Target, an HD/PDEase domain-containing protein from Bifidobacteriaceae (possibly one domain of it): MTETEFALEFEADPWRSRILDDLLPRLDLPDETINWALGLHKDQAPSPRAFYLIASHCAIVAFLAQELCQTDPAGNSLNARLAVAGSLIHDIGTYQLVDDPGSYAPGLTGKQAEEEGRKVTFHHNYIQHGILGYRYLLEVGADESLAAFARNHTGLGLSRKAVHDQGLDLPPDDYLPQTPEQEIVMYADKFNSKSDPLTFVSAENYQHRSARFGKDNEERWLQIVKKYGVPHIYSLADKYNLQVV

Starting binder, a nanobody of 125 residues: EVQLLESGGGLVQPGGSLRLSCAASGRTSGKLAFGWFRQAPGKGREFVATISPSGKSTYYGDSVKGRFTISRDNSKNTAYLQMNSLRAEDTAVYYCAARPKPTYDWDSPSEYDYWGQGTQVTVSS

The predicted pose of the binder on its target:
């Protein structure tokens, strides 16, 4: 229990909460499961601004993952409920790596309070958010099948060899999707960035990012895009007045 | 520690209605989600319906959608299953189940910690 709990005041701001208010009811999960996940976010968030940034990102990923499960070429073999639940908690470890918790400007509301407030920033050791989330989820009683979504979603997956060769600050191990559900959540995650404010990322932009890590990485992205297709990010961006880069 | 008692079963004609009740007793540290399952002779246990602790989320098995309605009264720790337009194939023992933990596998019997003894529903002319 931290001083942050006493400083956190969640104010109902229709502009800030609109993504969660819109998307969470559209997820095919029981309300108690959604509320459990949001409770973890609220418990970990160092500020309301950090909460809305990270929780809204997870809700977007959950909504995209739900869409992708419905259109998967394998039909109904996927556990869509698991993928959606995993999406809601996949970035829970990110709160442990918040550097500036950000703020909304006092005495203002809506977009102006965000624009004149202080942005959320993350520590340079961001690579650890997956393993930190994994450990936290196990600590709070989530099973391995849920916790693994946090562990195995970074980039297009990280092999033990890549961790070693790139000198990544991670325990030596594989951090690769182990199930089609984990792959879908990893994939959906690439279309939305936790910049402040949130941005959507086009498949083309992520292709260029992936190419910087080699031709094999770019080819892997292209194969995943062919396998699942591009989810409907442009309508969401328009609805929430967010950029697509 | 939680006990579930079903009631309201019986004999009904095709097209008729019945209302099942499931009263939870014993101490619980939180609200329970309730489920109904049924088992016809020689068959496995089939998911019928579930309701979240708040009552806001309900789900139904495909064979009963549109005919059955699950509800709850939290002041009484009781869940109800309203069964309308009953058919011969609805004949089964109906089991109430309850779970304290959130789940994404609400139609799996393994997700439910507490079970009633069952109540017979027979649909016959």
């Amino acid at each position: 229990m931290t001083e942050t709990e006493f400083a956190l005041e969640f104010e109902a701001d229709p502009w800030r909460s609109r993504i969660l208010d819109d998307l969470l009811p559209r997820l095919d999960l029981p309300d108690e499961t959604i509320n459990w996940a949001l409770g973890l976010h609220k418990d970990q968030a160092p500020s309301p601004r950090a909460f809305y940034l990270i929780a809204s990102h997870c809700a977007i990923v959950a909504f995209l993952a739900q869409e992708l499960c419905q259109t998967d070429p394998a039909g109904n073999s996927l556990n869509a409920r698991l993928a959606v639940a995993g999406s809601l908690i996949h970035d829970i470890g990110t709160y442990q790596l918040v550097d500036d918790p950000g703020s909304y400007a006092p005495g203002l509301t809506g977009k102006q309070a965000e624009e004149e407030g202080r942005k959320v920033t993350f520590h340079h050791n961001y690579i650890q958010h997956g393993i930190l989330g994994y450990r936290y989820l196990l600590e709070v009683g989530a099973d391995e099948s849920l916790a693994a979504f946090a562990r195995n979603h970074t980039g297009l997956g990280l092999s033990r060899k890549a961790v070693h060769d790139q000198g990544l600050d991670l325990p030596p191990d594989d951090y690769l999707p182990q199930t089609p559900e984990q792959e879908i959540v990893m994939y959906a995650d690439k279309f939305n960035s936790k910049s402040d404010p949130l941005t959507f990322v086009s498949a083309e932009n992520y292709q260029h990012r992936s190419a910087r890590f080699g031709k094999d990485n770019e080819e892997r992205w292209l194969q995943i895009v062919k396998k699942y297709g591009v989810p409907h990010i442009y309508s969401l961006a328009d609805k929430y007045n967010l950029q697509v880069v | 520690e939680v006990q579930l008692l079903e009631s309201g079963g019986g004999l009904v004609q095709p097209g008729g209605s019945l209302r099942l009740s499931c009263a939870a007793s014993g101490r619980t540290s939180g609200k329970l989600a309730f489920g109904w399952f049924r088992q016809a002779p020689g068959k496995g246990r089939e998911f019928v319906a579930t309701i979240s602790p708040s009552g806001k989320s309900t789900y139904y098995g495909d064979s009963v959608k549109g005919r059955f309605t699950i509800s709850r009264d939290n002041s009484k720790n009781t869940a109800y299953l309203q069964m309308n337009s009953l058919r011969a194939e609805d004949t089964a023992v109906y089991y109430c189940a309850a779970r304290p933990k959130p789940t994404y596998d609400w139609d799996s019997p393994s997700e439910y910690d507490y079970w009633g003894q069952g109540t017979q529903v027979t649909v016959s002319s």

The site consists of the target's helical residues D31, E32, T33, W36, R81, L82, A85, S145 and L146 and its loop residues D28, L29, P30, N79 and D143. Numbering runs sequentially along each chain and follows no antibody scheme. All structures are computed, and each effect comes from comparing predicted interfaces, with nothing measured.

The starting nanobody reaches the site through CDR2 and CDR3. In CDR2, S52, S54 and S57 hydrogen-bond to the target's D31, while P53 and Y59 lie against the residues around it. In CDR3, R99 and D107 form salt bridges with the target's E32 and R81, respectively, and the stretch from P102 to W106 rests on the neighbouring surface. Each variant is built on and compared with the working design, meaning the best so far. Mutations always refer to the binder.

Y59->F + T103->E is expected to be a much weaker binder. In the starting design, Y59 of CDR2 hydrogen-bonds to the backbone of the target's L29 and rests on P30, while T103 of CDR3 bonds through its own backbone to the target's T33. Phenylalanine lacks the tyrosine hydroxyl, and glutamate brings negative charge to an already acidic area. Either could be responsible, and the model finds no reliable placement for the variant.

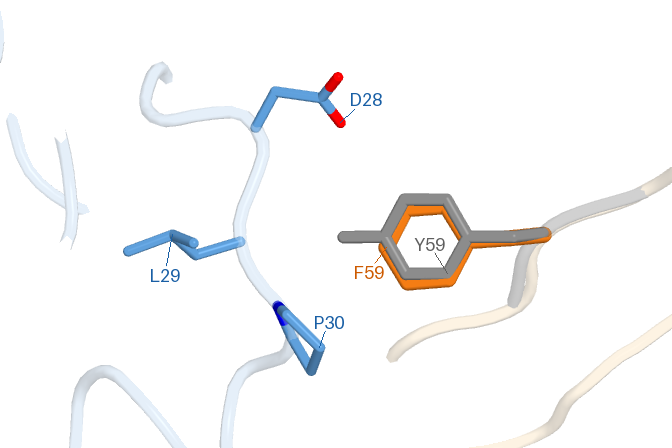
Y59->F laid onto the earlier design's pose near target D28, L29 and P30, with the old side chain gray, the new one orange and the target's residues blue. Each close-up shows one of several predicted models, with close polar atoms joined by dashes; some don't hold up in repeat predictions, and the text doesn't count them.

S57->E, in CDR2, is predicted to be strongly deleterious. The serine sits against the target's P30 and hydrogen-bonds to both the side chain and the backbone of D31. Glutamate is longer, cannot donate a hydrogen bond in its charged form, and would face another carboxylate. Crowding and repulsion are plausible reasons why no convincing complex emerges.

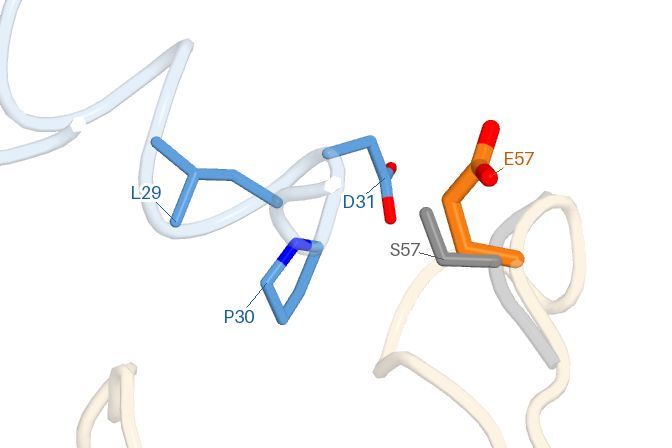
S57->E laid onto the earlier design's pose, with target L29, P30 and D31.

With P100->A, the nanobody is predicted to bind more tightly. Neither proline nor alanine at this CDR3 position keeps a consistent contact with the target, so the contacts do not explain the gain. Removing proline's backbone constraint may help the loop settle. The working design now includes A100.

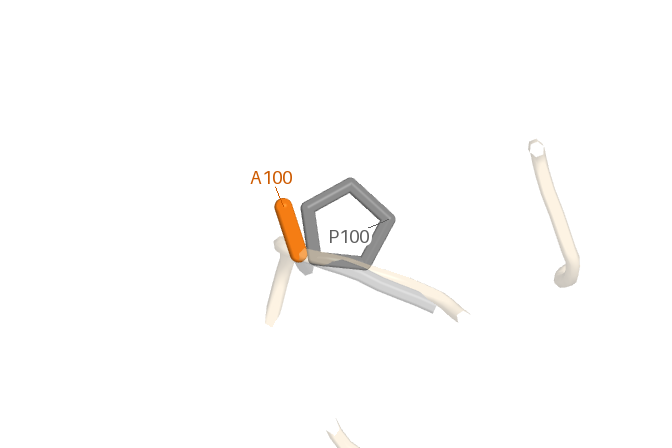
P100->A, with no target residue close enough to be drawn.

W106->F is predicted to be beneficial. Both rings lie against the target's P30 and R81, and with phenylalanine in place, the binder's nearby Y104 gains a backbone hydrogen bond to R81. A flat aromatic face suits a proline ring and the long side chain of arginine. The smaller ring may keep that fit while letting CDR3 sit closer. F106 is carried forward alongside A100.

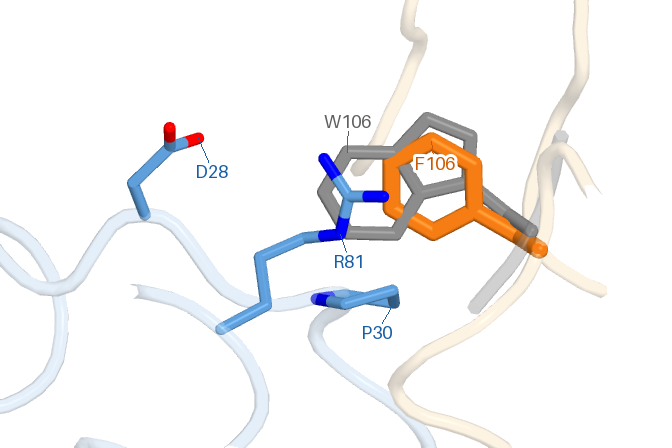
W106->F, with target D28, P30 and R81.

P53->H makes the nanobody less likely to bind, by the model. Histidine touches the target's E32 just as proline does, and the binder's Y104 even gains a hydrogen bond to the target's D143, so the contacts give no clear reason for the decline. Proline may help shape the CDR2 turn that presents the serines to the target's D31. The working design keeps P53.

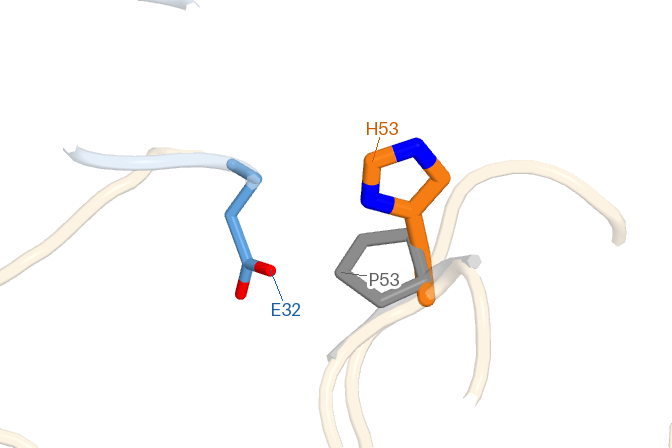
P53->H, with target E32.

The F106->M variant is predicted to bind far more weakly. Methionine still reaches the target's P30 and R81, but R81 loses its backbone hydrogen bond with the binder's Y104 and its salt bridge with D107. New contacts, from the binder's Y59 to R81 and from Y104 to the target's S145, do not compensate. A flexible chain may be less able than a ring to hold the arginine where its polar partners can reach it.

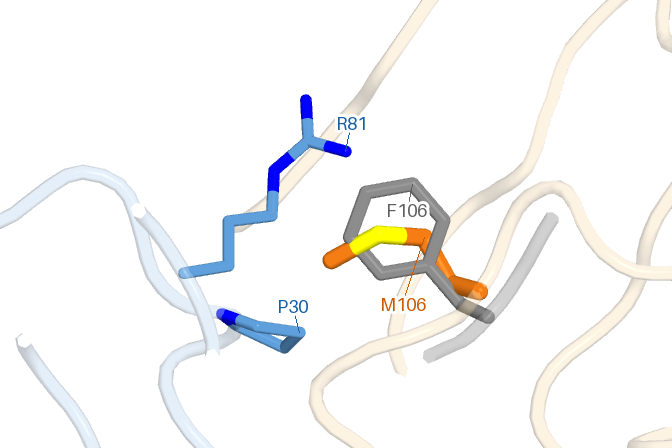
F106->M, with target P30 and R81.

For P102->L + Y104->F, the prediction is a much weaker binder. In the working design, P102 nestles against the target's E32, T33 and W36, and Y104 lies on R81, L82 and A85 while its backbone bonds to R81. Leucine adds bulk and frees the CDR3 backbone, and phenylalanine removes a hydroxyl. The variant has no dependable docked position, and the loss cannot be assigned to either mutation.

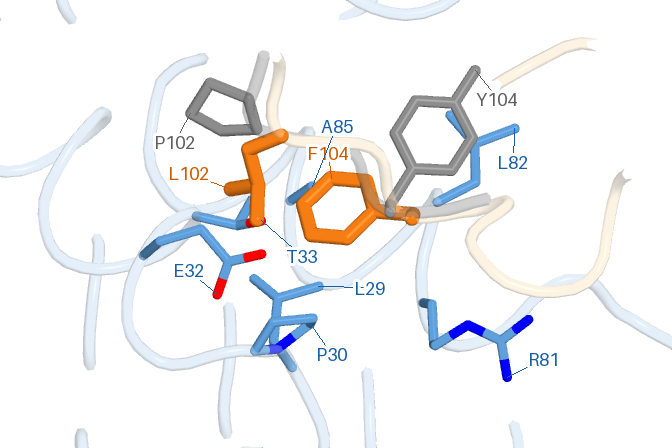
P102->L + Y104->F laid onto the earlier design's pose, with target L29, P30, E32, T33, R81, L82 and A85.

F106->G is far less likely to bind, according to the model, which cannot place it on the target with confidence. Glycine leaves no side chain to cover the target's P30 and R81, and it makes the loop more flexible. The result fits the idea that this patch needs a ring against it.

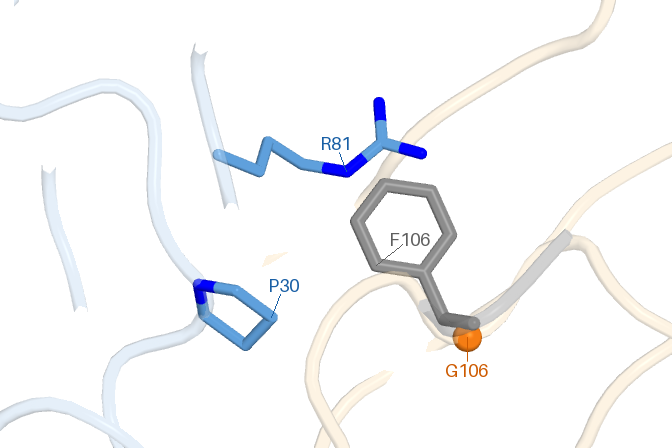
F106->G laid onto the earlier design's pose, with target P30 and R81.

A33->N, in CDR1, is expected to weaken binding sharply. The alanine only grazes the target's E32, whereas asparagine presses against it without gaining a hydrogen bond. More contact is therefore not necessarily helpful. The larger polar group may crowd the glutamate, which also pairs with the binder's R99, although that salt bridge is not seen to break. A33 stays.

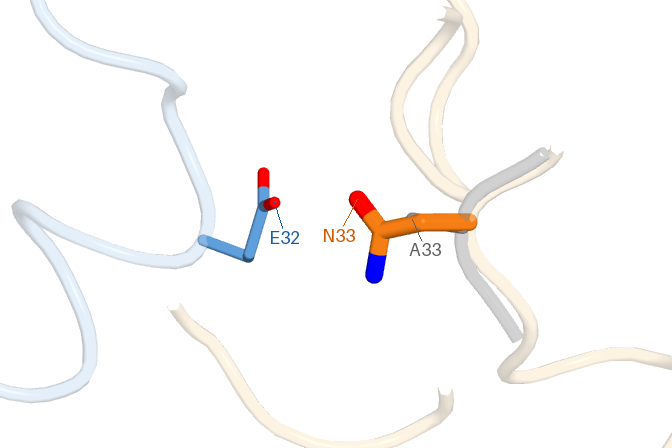
A33->N, with target E32.

Y59->K + P102->Q is predicted to be highly deleterious. Lysine replaces the tyrosine that bonds to the backbone of the target's L29 and covers P30. Glutamine replaces the proline seated against the target's E32, T33 and W36. Both mutations trade a ring for a flexible polar chain, which may fit these surfaces poorly. No trustworthy complex is produced, and their separate effects remain unknown.

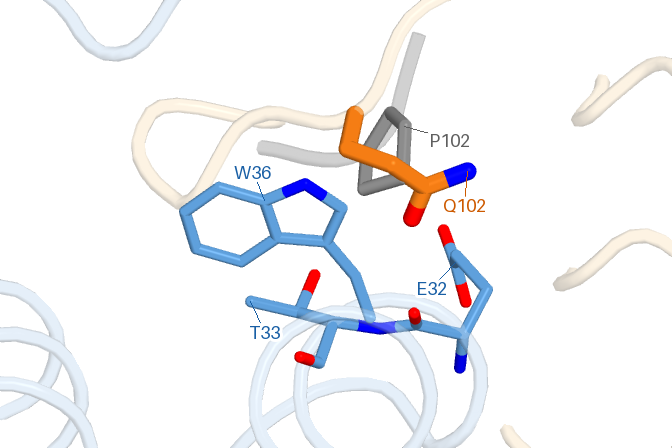
P102->Q laid onto the earlier design's pose, with target E32, T33 and W36.

K31->N + E111->Q is expected to be a stronger binder. Neither position, in CDR1 and CDR3 respectively, holds a lasting contact with the target before or after. Together the mutations remove a positive and a negative charge, and the binder's Y104 gains a hydrogen bond to the target's D143. An indirect adjustment of the loops is possible, but that bond also appears with P53->H, so it does not ensure a gain. Both mutations join the working design, and neither can be credited alone.

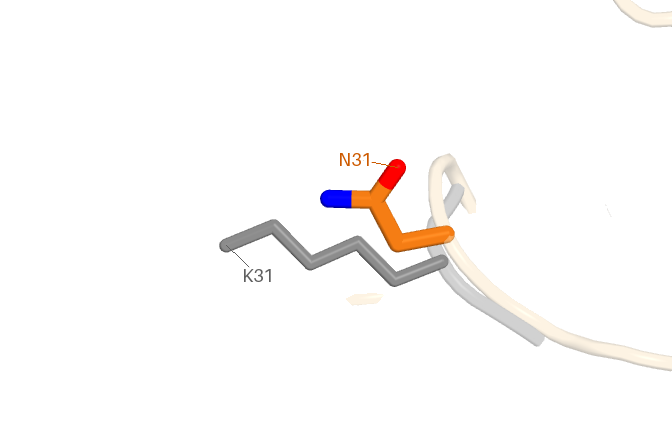
K31->N, with no target residue near enough to be drawn.

Y104->S leaves the nanobody much less likely to bind, by the model. The tyrosine spans the target's R81, L82, A85 and L146 and hydrogen-bonds to D143. Serine keeps the backbone bond and some contact with R81 but loses the rest, and the nanobody shifts on the target. This suggests that the large ring anchors CDR3 in a mostly hydrophobic patch that a short polar side chain cannot fill.

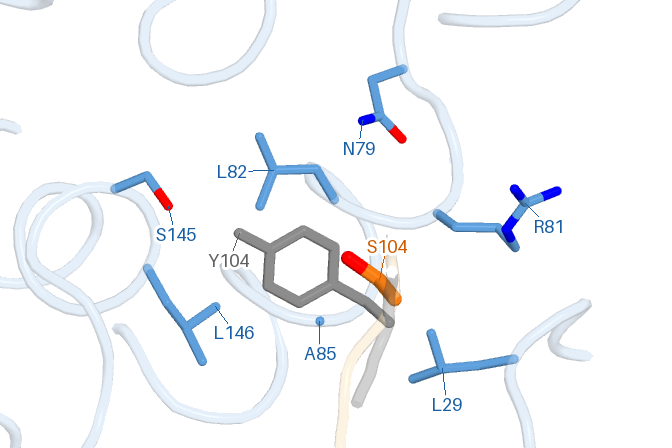
Y104->S, with target L29, N79, R81, L82, A85, S145 and L146.

With Y59->R + P102->Y, binding is predicted to be far weaker. In the working design, Y59 hydrogen-bonds to the target's D28 as well as the L29 backbone, and it still rests on P30. Arginine could in principle pair with D28 but has a different shape and reach, while tyrosine may be too large for proline's place beside the target's E32, T33 and W36. The model settles on no credible arrangement, and either mutation could be the cause.

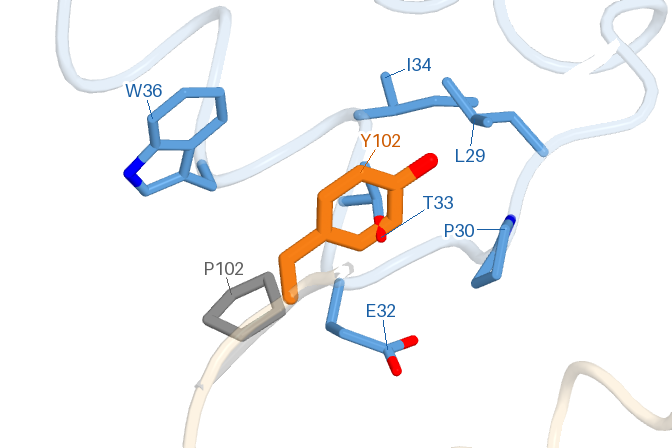
P102->Y laid onto the earlier design's pose, with target L29, P30, E32, T33, I34 and W36.

F106->L is expected to give a much weaker binder. Leucine keeps contact with the target's P30 and R81, yet the salt bridge from the binder's D107 to R81 disappears, as it does with methionine. Hydrophobicity alone thus seems insufficient here. Phenylalanine ranks above tryptophan and far above methionine, leucine and glycine, which points to a compact aromatic ring.

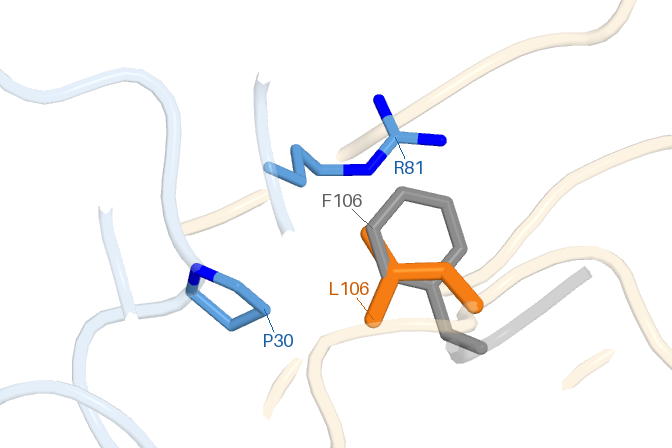
F106->L, with target P30 and R81.

The best design overall carries K31->N + P100->A + W106->F + E111->Q. It is predicted to bind much more tightly than the starting nanobody, and its modelled interface is moderately confident.

Final sequence: EVQLLESGGGLVQPGGSLRLSCAASGRTSGNLAFGWFRQAPGKGREFVATISPSGKSTYYGDSVKGRFTISRDNSKNTAYLQMNSLRAEDTAVYYCAARAKPTYDFDSPSQYDYWGQGTQVTVSS

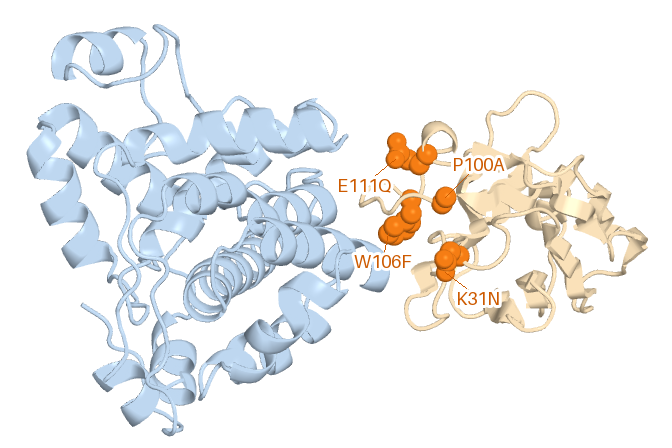
The whole final complex, with the target pale blue, the binder pale orange and the side chains that differ from the start as orange spheres.

For this target, the predictions favor an interface carried by CDR2 and CDR3. In CDR3 they favor phenylalanine at 106 against the target's P30 and R81, and a large ring at 104, where tyrosine covers L82, A85 and L146 and reaches D143. The binder's R99 and D107 supply complementary charges for the target's E32 and R81, though neither is varied. In CDR2, the favored pattern is small hydrogen-bond donors around the target's D31, tested directly only at S57, with proline at 53. The binder's Y59, P102 and T103 are sensible to keep, but the evidence comes only from paired mutations.

The predictions disfavor glutamate facing the target's D31, a non-aromatic residue at binder position 106, a small one at 104, and histidine at 53 or asparagine at 33 beside the target's E32. Away from the contact surface, they favor A100 and the N31 and Q111 pair, so loop positions that do not touch the target also deserve attention.